# Substitutions in a minibinder against a bacterial TIR domain

The starting design was a 63-residue minibinder with two helices, and the prediction could not settle how it sat on its target, a toll/interleukin-1 receptor (TIR) domain-containing protein from Candidatus Thiosymbion oneisti. All structures and outcomes here were computed rather than measured, and real binding may differ.

Target sequence: MNVFISYSPEDSEWANTLAERLRSAGFGVWDPETELYPGDNFALKIAEALENADAMVALVSPDAMASEWVRREIDFALGASQFSGRLIPVVVRPTEGFPWILRKLKPISPEGGPSAAADSVVQALQRAA

Starting binder sequence: NESKEELIKKLMAAHLEFSSDIWKLMEAVEKSGEVSEEELDKLQKIRRDLNEGFEEFIERLRQ

Backbone model:
């Protein structure tokens, strides 16, 4: 199962912890910060990664909700059938007014920190496999 | 003289850019306070139907 992690660079600590845990659990992980290089056509590479992904973990924060790329990635997943039941929002910092549709997906709380969130994500994706 | 594969890649990128516009529209609708949660659910289904159209178009190009 290939997992796309959608996040703002400001949330990279959480993303790295999640990516490590997911890879240890046997998931493939596509991380924009490690897969995209200067000179790449970002739109094409991101679109190809989303087409090939089976699940998305979306890190919710004020920075992520302000990011044009994060919003494009999440909206794609909200409309794509391969992500049905496999779009996992993780609130990593208190975020006012993040979209109602994401709140309905029962976001994972930041309360236990990145390690607890990573465990919850792995369990949710294993149940959806 | 573009290959079918190049056209598919362009359509995938266009779908991604379209998603930004849909996000903005849904955000504006939600912030308006003019629609109920039930109406937002119906709009989400329309969003899904639109994105499925892109997926079907891509799939037809691959055949």
């Amino acid at each position: 199962m290939n997992v796309f992690i959608s996040y703002s660079p400001e949330d990279s600590e959480w993303a790295n912890t999640l990516a490590e845990r997911l890879r240890s659990a046997g998931f493939g992980v596509w991380d924009p910060e490690t897969e995209l290089y200067p000179g790449d056509n970002f739109a094409l590479k991101i679109a190809e990664a989303l087409e090939n992904a089976d699940a998305m973990v979306a890190l919710v924060s004020p920075d992520a909700m302000a990011s044009e790329w994060v919003r494009r990635e999440i909206d794609f997943a909200l409309g794509a059938s391969q992500f049905s039941g496999r779009l996992i929002p993780v609130v990593v910092r208190p975020t006012e007014g993040f979209p109602w549709i994401l709140r309905k997906l029962k976001p994972i709380s930041p309360e236990g920190g990145p390690s607890a969130a990573a465990d919850s994500v792995v369990q949710a994706l294993q149940r959806a496999a | 003289n573009e290959s079918k594969e190049e056209l598919i890649k362009k359509l995938m990128a266009a779908h991604l850019e379209f998603s930004s516009d849909i996000w903005k529209l849904m955000e504006a609708v939600e912030k308006s306070g003019e629609v109920s949660e039930e109406e937002l659910d119906k709009l989400q289904k329309i969003r899904r139907d639109l994105n499925e159209g892109f997926e079907e178009f891509i799939e037809r190009l691959r055949q």

Substitutions were always in the binder. Each variant was made from, and compared with, the best design so far, called the reference.

## p.Ala13Met + p.Arg62Tyr

In this variant, predicted target binding was diminished. Position 13 lay in the binder's first helix and position 62 in its second. Neither design had a reliable placement, so contacts could not explain the result.

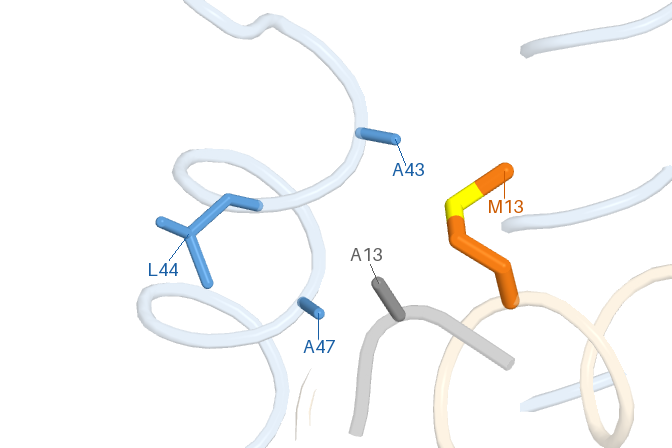
Close-up of p.Ala13Met with target Ala43, Leu44 and Ala47, showing the old side chain in gray, the new in orange and target residues in blue. Here and below, any dashes link polar atoms that lie close in one sampled model; the text counts only contacts that most of the models share.

## p.Glu37Met + p.Leu40Ser

The computed consequence for complex formation was a loss. The second helix gave up a charge at one site and a hydrophobic side chain at another, and the binder's position remained uncertain.

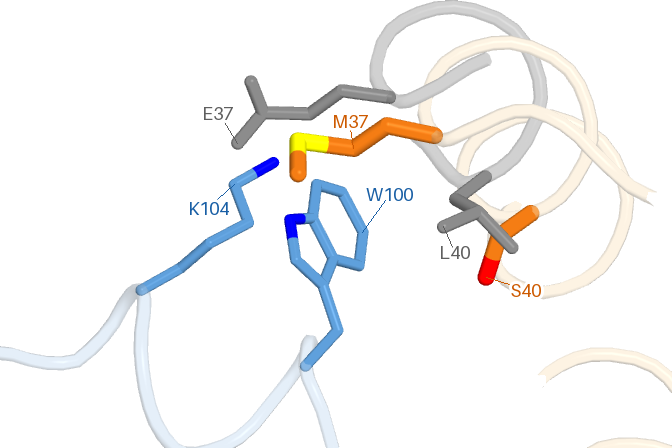
Substitutions p.Glu37Met + p.Leu40Ser with target Trp100 and Lys104.

## p.Glu30Ser

The prediction for p.Glu30Ser was that binding went down. A long acidic side chain in the first helix became short and neutral, with no dependable interface to interpret.

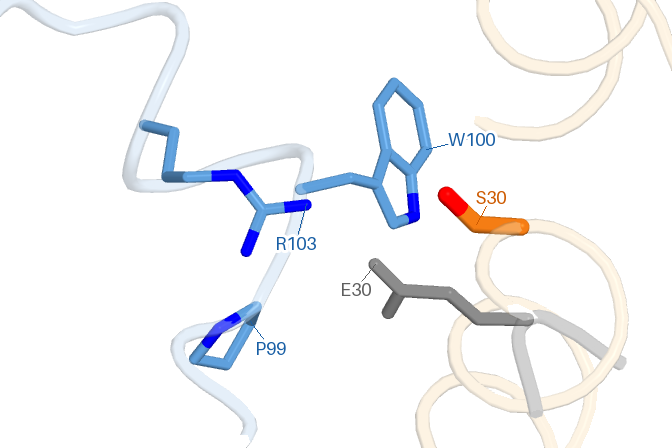
Substitution p.Glu30Ser with target Pro99, Trp100 and Arg103.

## p.Ser20Asn + p.Glu30Asn + p.Asp41Gly

Compared with the reference, this variant showed a loss of predicted affinity. It removed an acid from each helix and introduced residues that generally suit helices poorly, but the unsettled placement left the cause open.

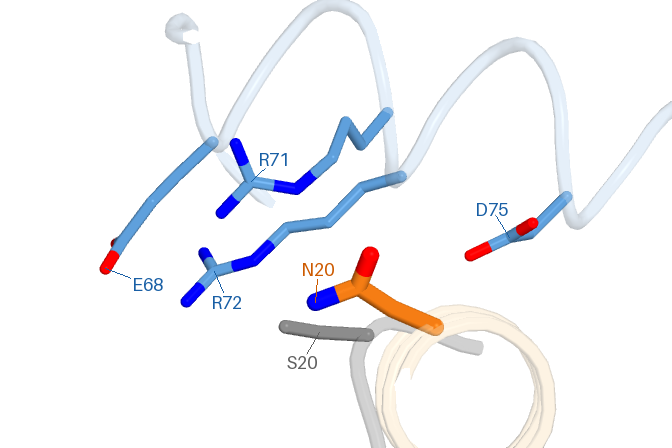
Substitution p.Ser20Asn with target Glu68, Arg71, Arg72 and Asp75.

## p.Leu40Ser

When p.Leu40Ser was introduced alone, modelled binding was weakened. The small polar residue was thus unfavorable even without a change at position 37, although no trustworthy contacts showed why.

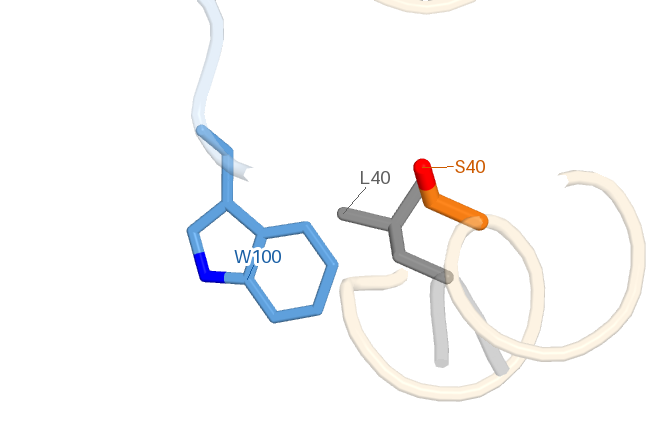
Substitution p.Leu40Ser with target Trp100.

## p.Ser19Leu + p.Glu52Leu

On this prediction, the pair made binding weaker. Adding a hydrophobic leucine to each helix did not define a binding mode, and the starting design remained the reference.

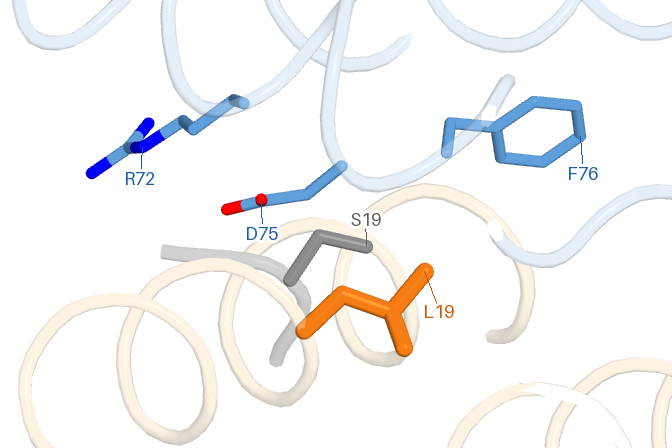
Substitution p.Ser19Leu with target Arg72, Asp75 and Phe76.

## p.Ala13Val

With p.Ala13Val, predicted target binding was greatly enhanced. The binder now took a well-defined position, with Val13 in its first helix resting against Ala43 and Leu44 of a target helix.

Valine's two extra methyl groups plausibly fitted a small hydrophobic patch that alanine could not cover. The longer methionine had not helped earlier, but it came with p.Arg62Tyr, so a size limit was not established. This variant became the reference.

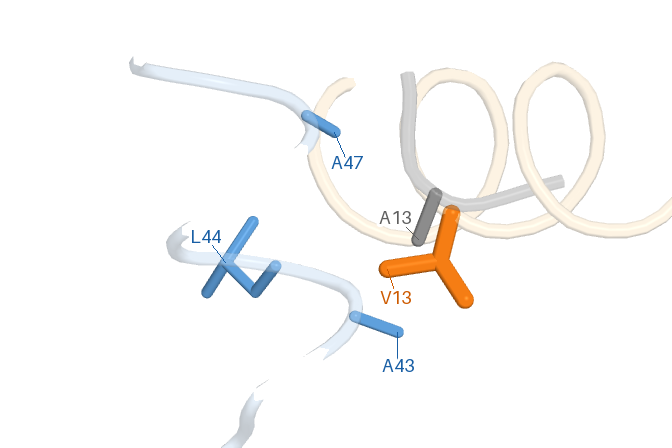
Substitution p.Ala13Val with target Ala43, Leu44 and Ala47.

## p.Leu40Phe

For complex formation, the modelled result was a loss. Binder Leu40 had lain against target Trp100, and phenylalanine reached both Trp100 and Ile101. Salt bridges appeared elsewhere, but binder Ser19 lost target Arg72 and binder Trp23 lost target Met65. The larger ring may have shifted the first helix's seating. Since serine also fared worse, leucine seemed to offer a suitable hydrophobic size.

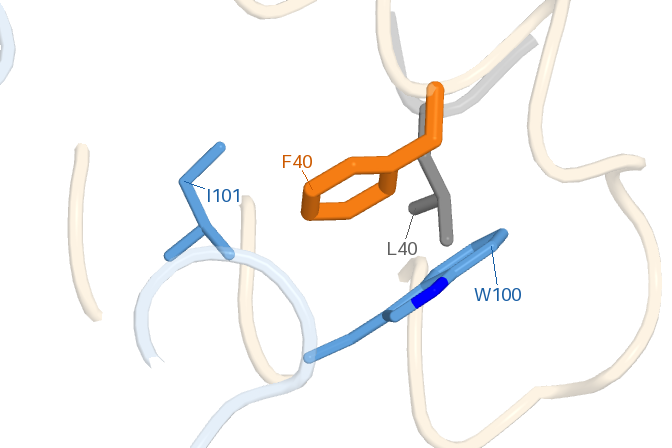
Substitution p.Leu40Phe with target Trp100 and Ile101.

## p.Glu59Arg

The call for p.Glu59Arg was that predicted binding fell. Neither side chain at this second-helix site held a steady target contact, yet packing was lost between binder Ser19 and target Arg72, and between binder Arg47 and target Gly79. The charge reversal presumably acted indirectly, in a way the contacts did not explain.

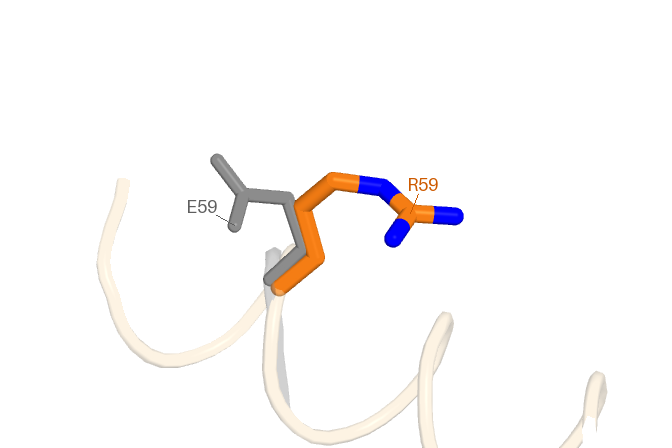
Substitution p.Glu59Arg, with no target residue near enough to draw.

## p.Glu17Gln + p.Glu30Lys + p.Arg47Gln

Relative to the reference, this binder lost computed affinity. Its Glu30 had formed a salt bridge with target Arg103 and a hydrogen bond to the Trp100 backbone, whereas lysine only leaned on Trp100. Binder Arg47 had paired with target Asp75 and lain along Leu78 and Gly79, whereas glutamine merely grazed Asp75 and Gly79. Position 17 had little contact to lose. The two broken charge pairs were the likeliest causes, though they could not be separated.

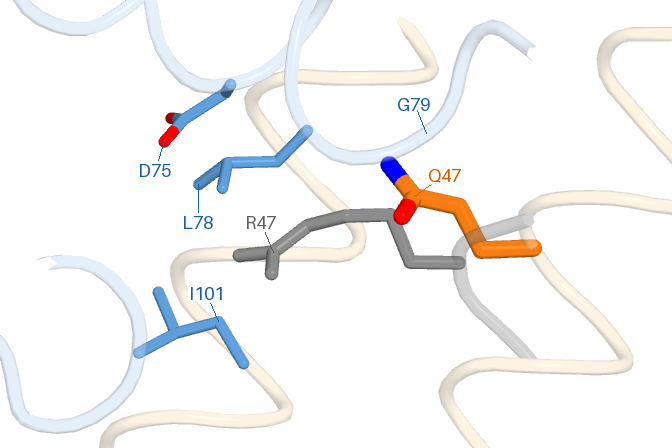
Substitution p.Arg47Gln with target Asp75, Leu78, Gly79 and Ile101.

## p.Lys9Arg + p.Asn51Glu

Introducing this pair weakened predicted binding. Both sites kept their target partners, Leu44 for position 9 and Gly79 for position 51. Elsewhere, binder Ser19 and Ile22 came away from target Asp75, while binder Trp23 gained a hydrogen bond to it. These mixed shifts implicated neither substitution clearly.

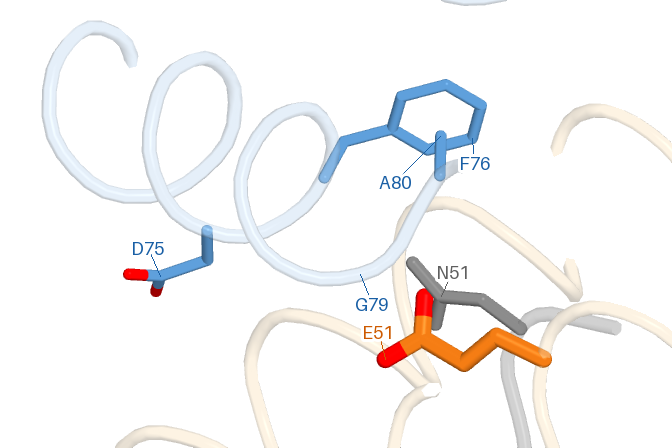
Substitution p.Asn51Glu with target Asp75, Phe76, Gly79 and Ala80.

## p.Trp23Arg + p.Leu40Ile + p.Asp41Thr

These substitutions were expected to make binding weaker. Binder Trp23 had spread across target Met65, Arg71, Ile74, Asp75 and Pro99. Arginine kept only Asp75, forming a salt bridge but bringing its positive charge near Arg71. Binder positions 40 and 41 both lost target Trp100, and the salt bridge from 41 to target Lys104 disappeared. The new polar contacts apparently could not replace so much packing.

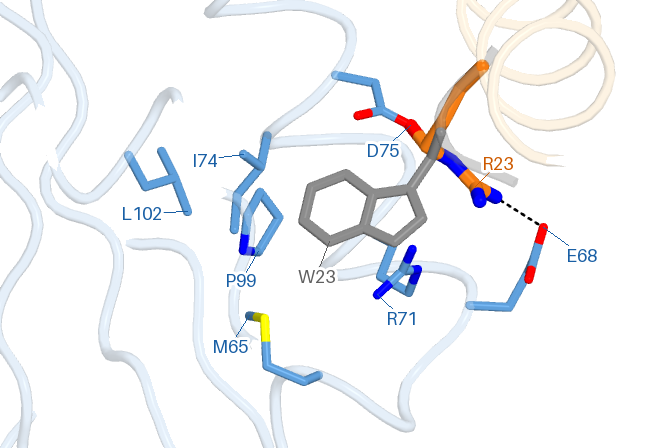
Substitution p.Trp23Arg with target Met65, Arg71, Ile74, Asp75 and Pro99.

## p.Gln44Asn + p.Arg47Leu

In this variant, modelled target binding was diminished. Binder Gln44 had hydrogen-bonded to the backbone of target Leu78 and pressed against Ile101, while the shorter asparagine only brushed Ile101. Leucine at 47 kept none of arginine's contacts, including the salt bridge to target Asp75. This stretch of the second helix seemed to need long side chains with polar tips.

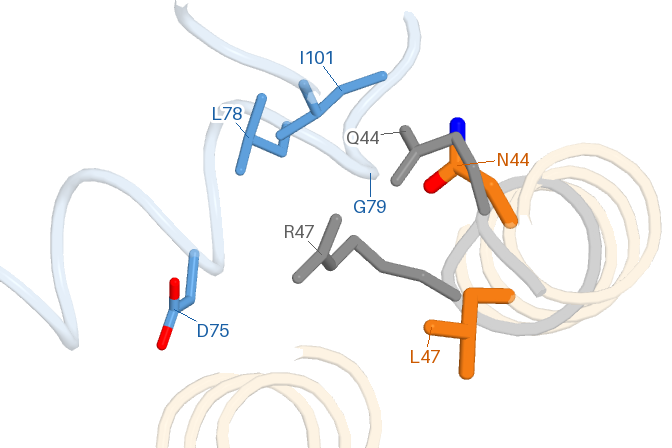
Substitutions p.Gln44Asn + p.Arg47Leu with target Asp75, Leu78, Gly79 and Ile101.

## p.Glu37Pro + p.Glu55Val

The predicted effect on complex formation was a loss. Position 37 no longer touched target Trp100, and proline, which lacks a backbone amide hydrogen, may have disturbed the second helix. Position 55 exchanged faint contacts around target Ser81 for a faint one with Phe76. Binder Trp23 also lost target Met65 and Asp75, suggesting a wider shift.

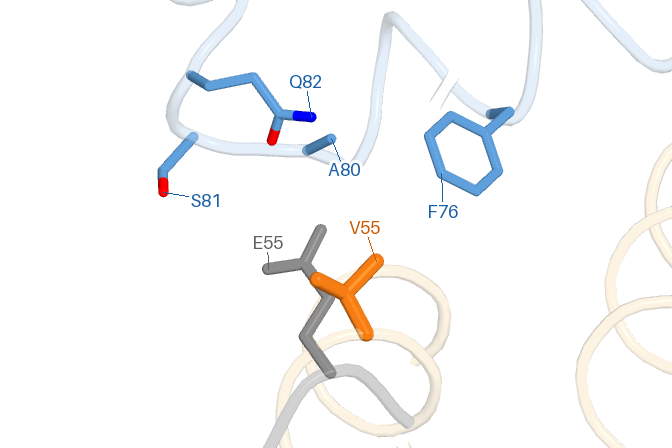
Substitution p.Glu55Val with target Phe76, Ala80, Ser81 and Gln82.

## p.Met12Leu + p.Asp41Glu + p.Asn51Ser

The prediction for this trio was that binding went up. Binder Met12 had touched target Ala47, Glu48 and Glu51, and leucine kept only Glu51. Binder Glu41 preserved the contact with target Trp100 and the salt bridge to Lys104, and binder Ser51 stayed on target Gly79.

New hydrogen bonds joined binder Ser19 to target Asp75 and binder Glu55 to target Ser81. The gain may have come from better overall seating, with no single substitution shown to be responsible. All three were carried into the new reference.

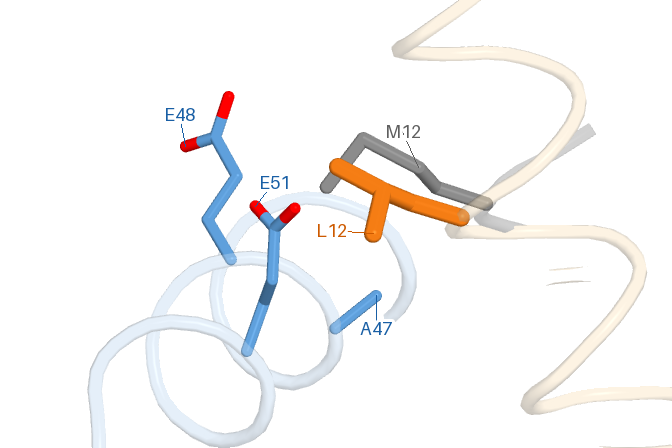
Substitution p.Met12Leu with target Ala47, Glu48 and Glu51.

## p.Glu41Leu + p.Arg62Glu

Against the reference, this variant showed lower predicted affinity. Leucine at 41 still met target Trp100 but could not pair with Lys104, and reversing the charge at 62 removed a salt bridge to target Glu51. Binder Glu37 took over the pairing with target Lys104, which apparently did not compensate.

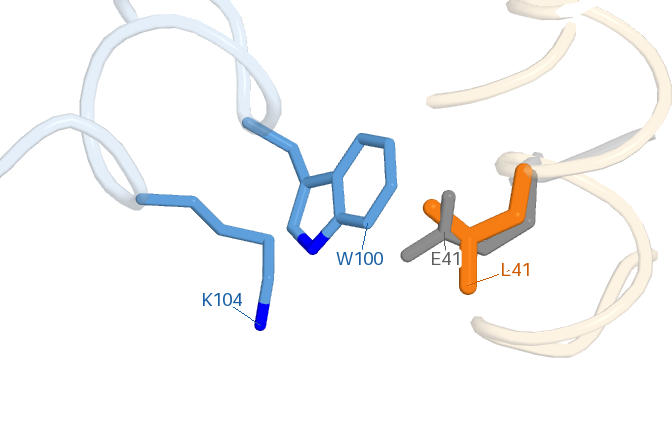
Substitution p.Glu41Leu with target Trp100 and Lys104.

## p.Lys9Glu + p.Ser20Gly

When these substitutions were introduced, computed binding improved. Binder Glu9 stayed against target Leu44, though close to the like charge of Glu48. Glycine at 20 gave up serine's hydrogen bond to target Glu68 and most of its contact with Arg72, so the local contacts did not explain the gain.

Elsewhere, binder Ser19 lost its hydrogen bond to target Asp75 but reached Phe76, and binder Arg48 regained target Gly79. Removing a side chain perhaps let the helices settle differently. Both substitutions joined the reference.

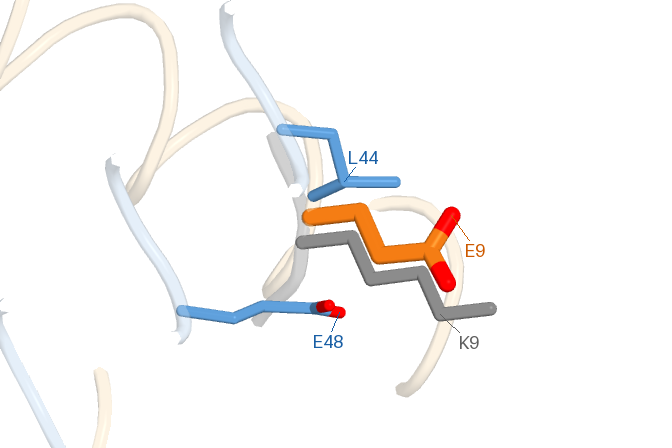
Substitution p.Lys9Glu with target Leu44 and Glu48.

## p.Glu27Asn + p.Glu37Leu + p.Glu41Gln

On this prediction, the trio made binding much weaker. Position 27, in the first helix, lost its salt bridge to target Arg71, and position 41 lost its bridge to target Lys104. Positions 37 and 41 both still touched target Trp100, while binder Leu16 lost target Phe76. Removing three acids near basic target residues, including the Glu37 that had earlier stood in for Glu41, probably accounted for much of the drop.

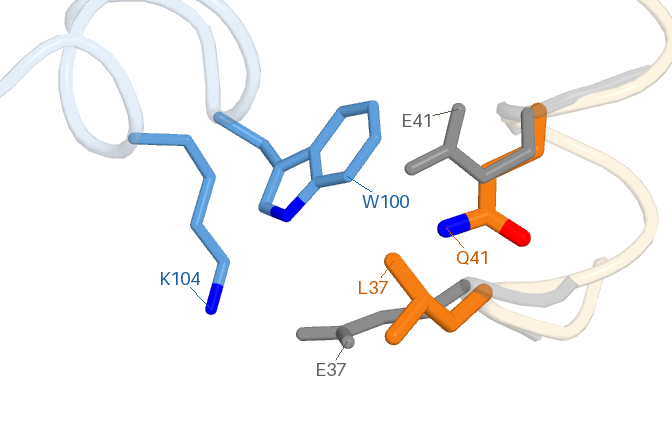
Substitutions p.Glu37Leu + p.Glu41Gln with target Trp100 and Lys104.

## The resulting design

The best design carried p.Lys9Glu + p.Met12Leu + p.Ala13Val + p.Ser20Gly + p.Asp41Glu + p.Asn51Ser. Its predicted binding was far better than that of the start, with a confidently modelled interface.

Final binder sequence: NESKEELIEKLLVAHLEFSGDIWKLMEAVEKSGEVSEEELEKLQKIRRDLSEGFEEFIERLRQ

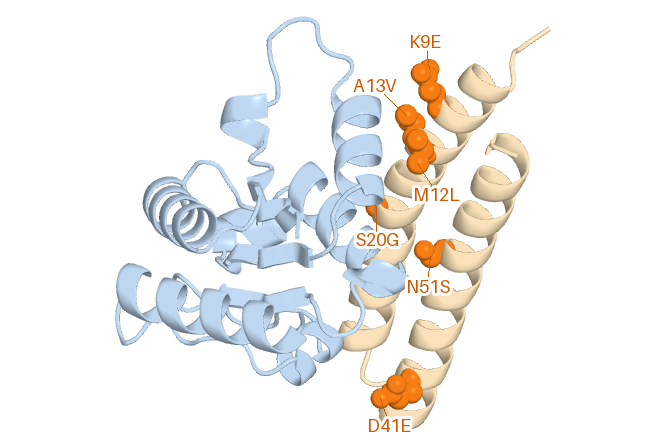
The whole final complex, with the target pale blue, the binder pale orange and side chains differing from the start as orange spheres.

## What this target wanted from a binder

The predictions favored hydrophobic anchors along the binder's first helix: compact Val13 on target Ala43 and Leu44, Leu16 among target Ala43, Ile46, Ala47, Arg72 and Phe76, and the broad Trp23 ring across target Met65, Ile74 and Pro99. Valine at 13 was the only gain traced to a single substitution. On the second helix, they favored a medium-sized leucine at 40 against target Trp100 and a glutamine at 44 long enough to reach the backbone of target Leu78.

Around this packing, they favored complementary charges: binder acids at 27, 30 and 41 facing target Arg71, Arg103 and Lys104, and binder arginines at 47 and 62 facing target Asp75 and Glu51. This evidence came mostly from combined substitutions, as did the support for small residues at 20 and 51.

The predictions argued against neutralizing or reversing those paired charges, trading Trp23 for a charged residue, putting serine or phenylalanine at 40, or placing proline at 37. Added contact at one site was no guarantee of better predicted binding when packing slipped elsewhere.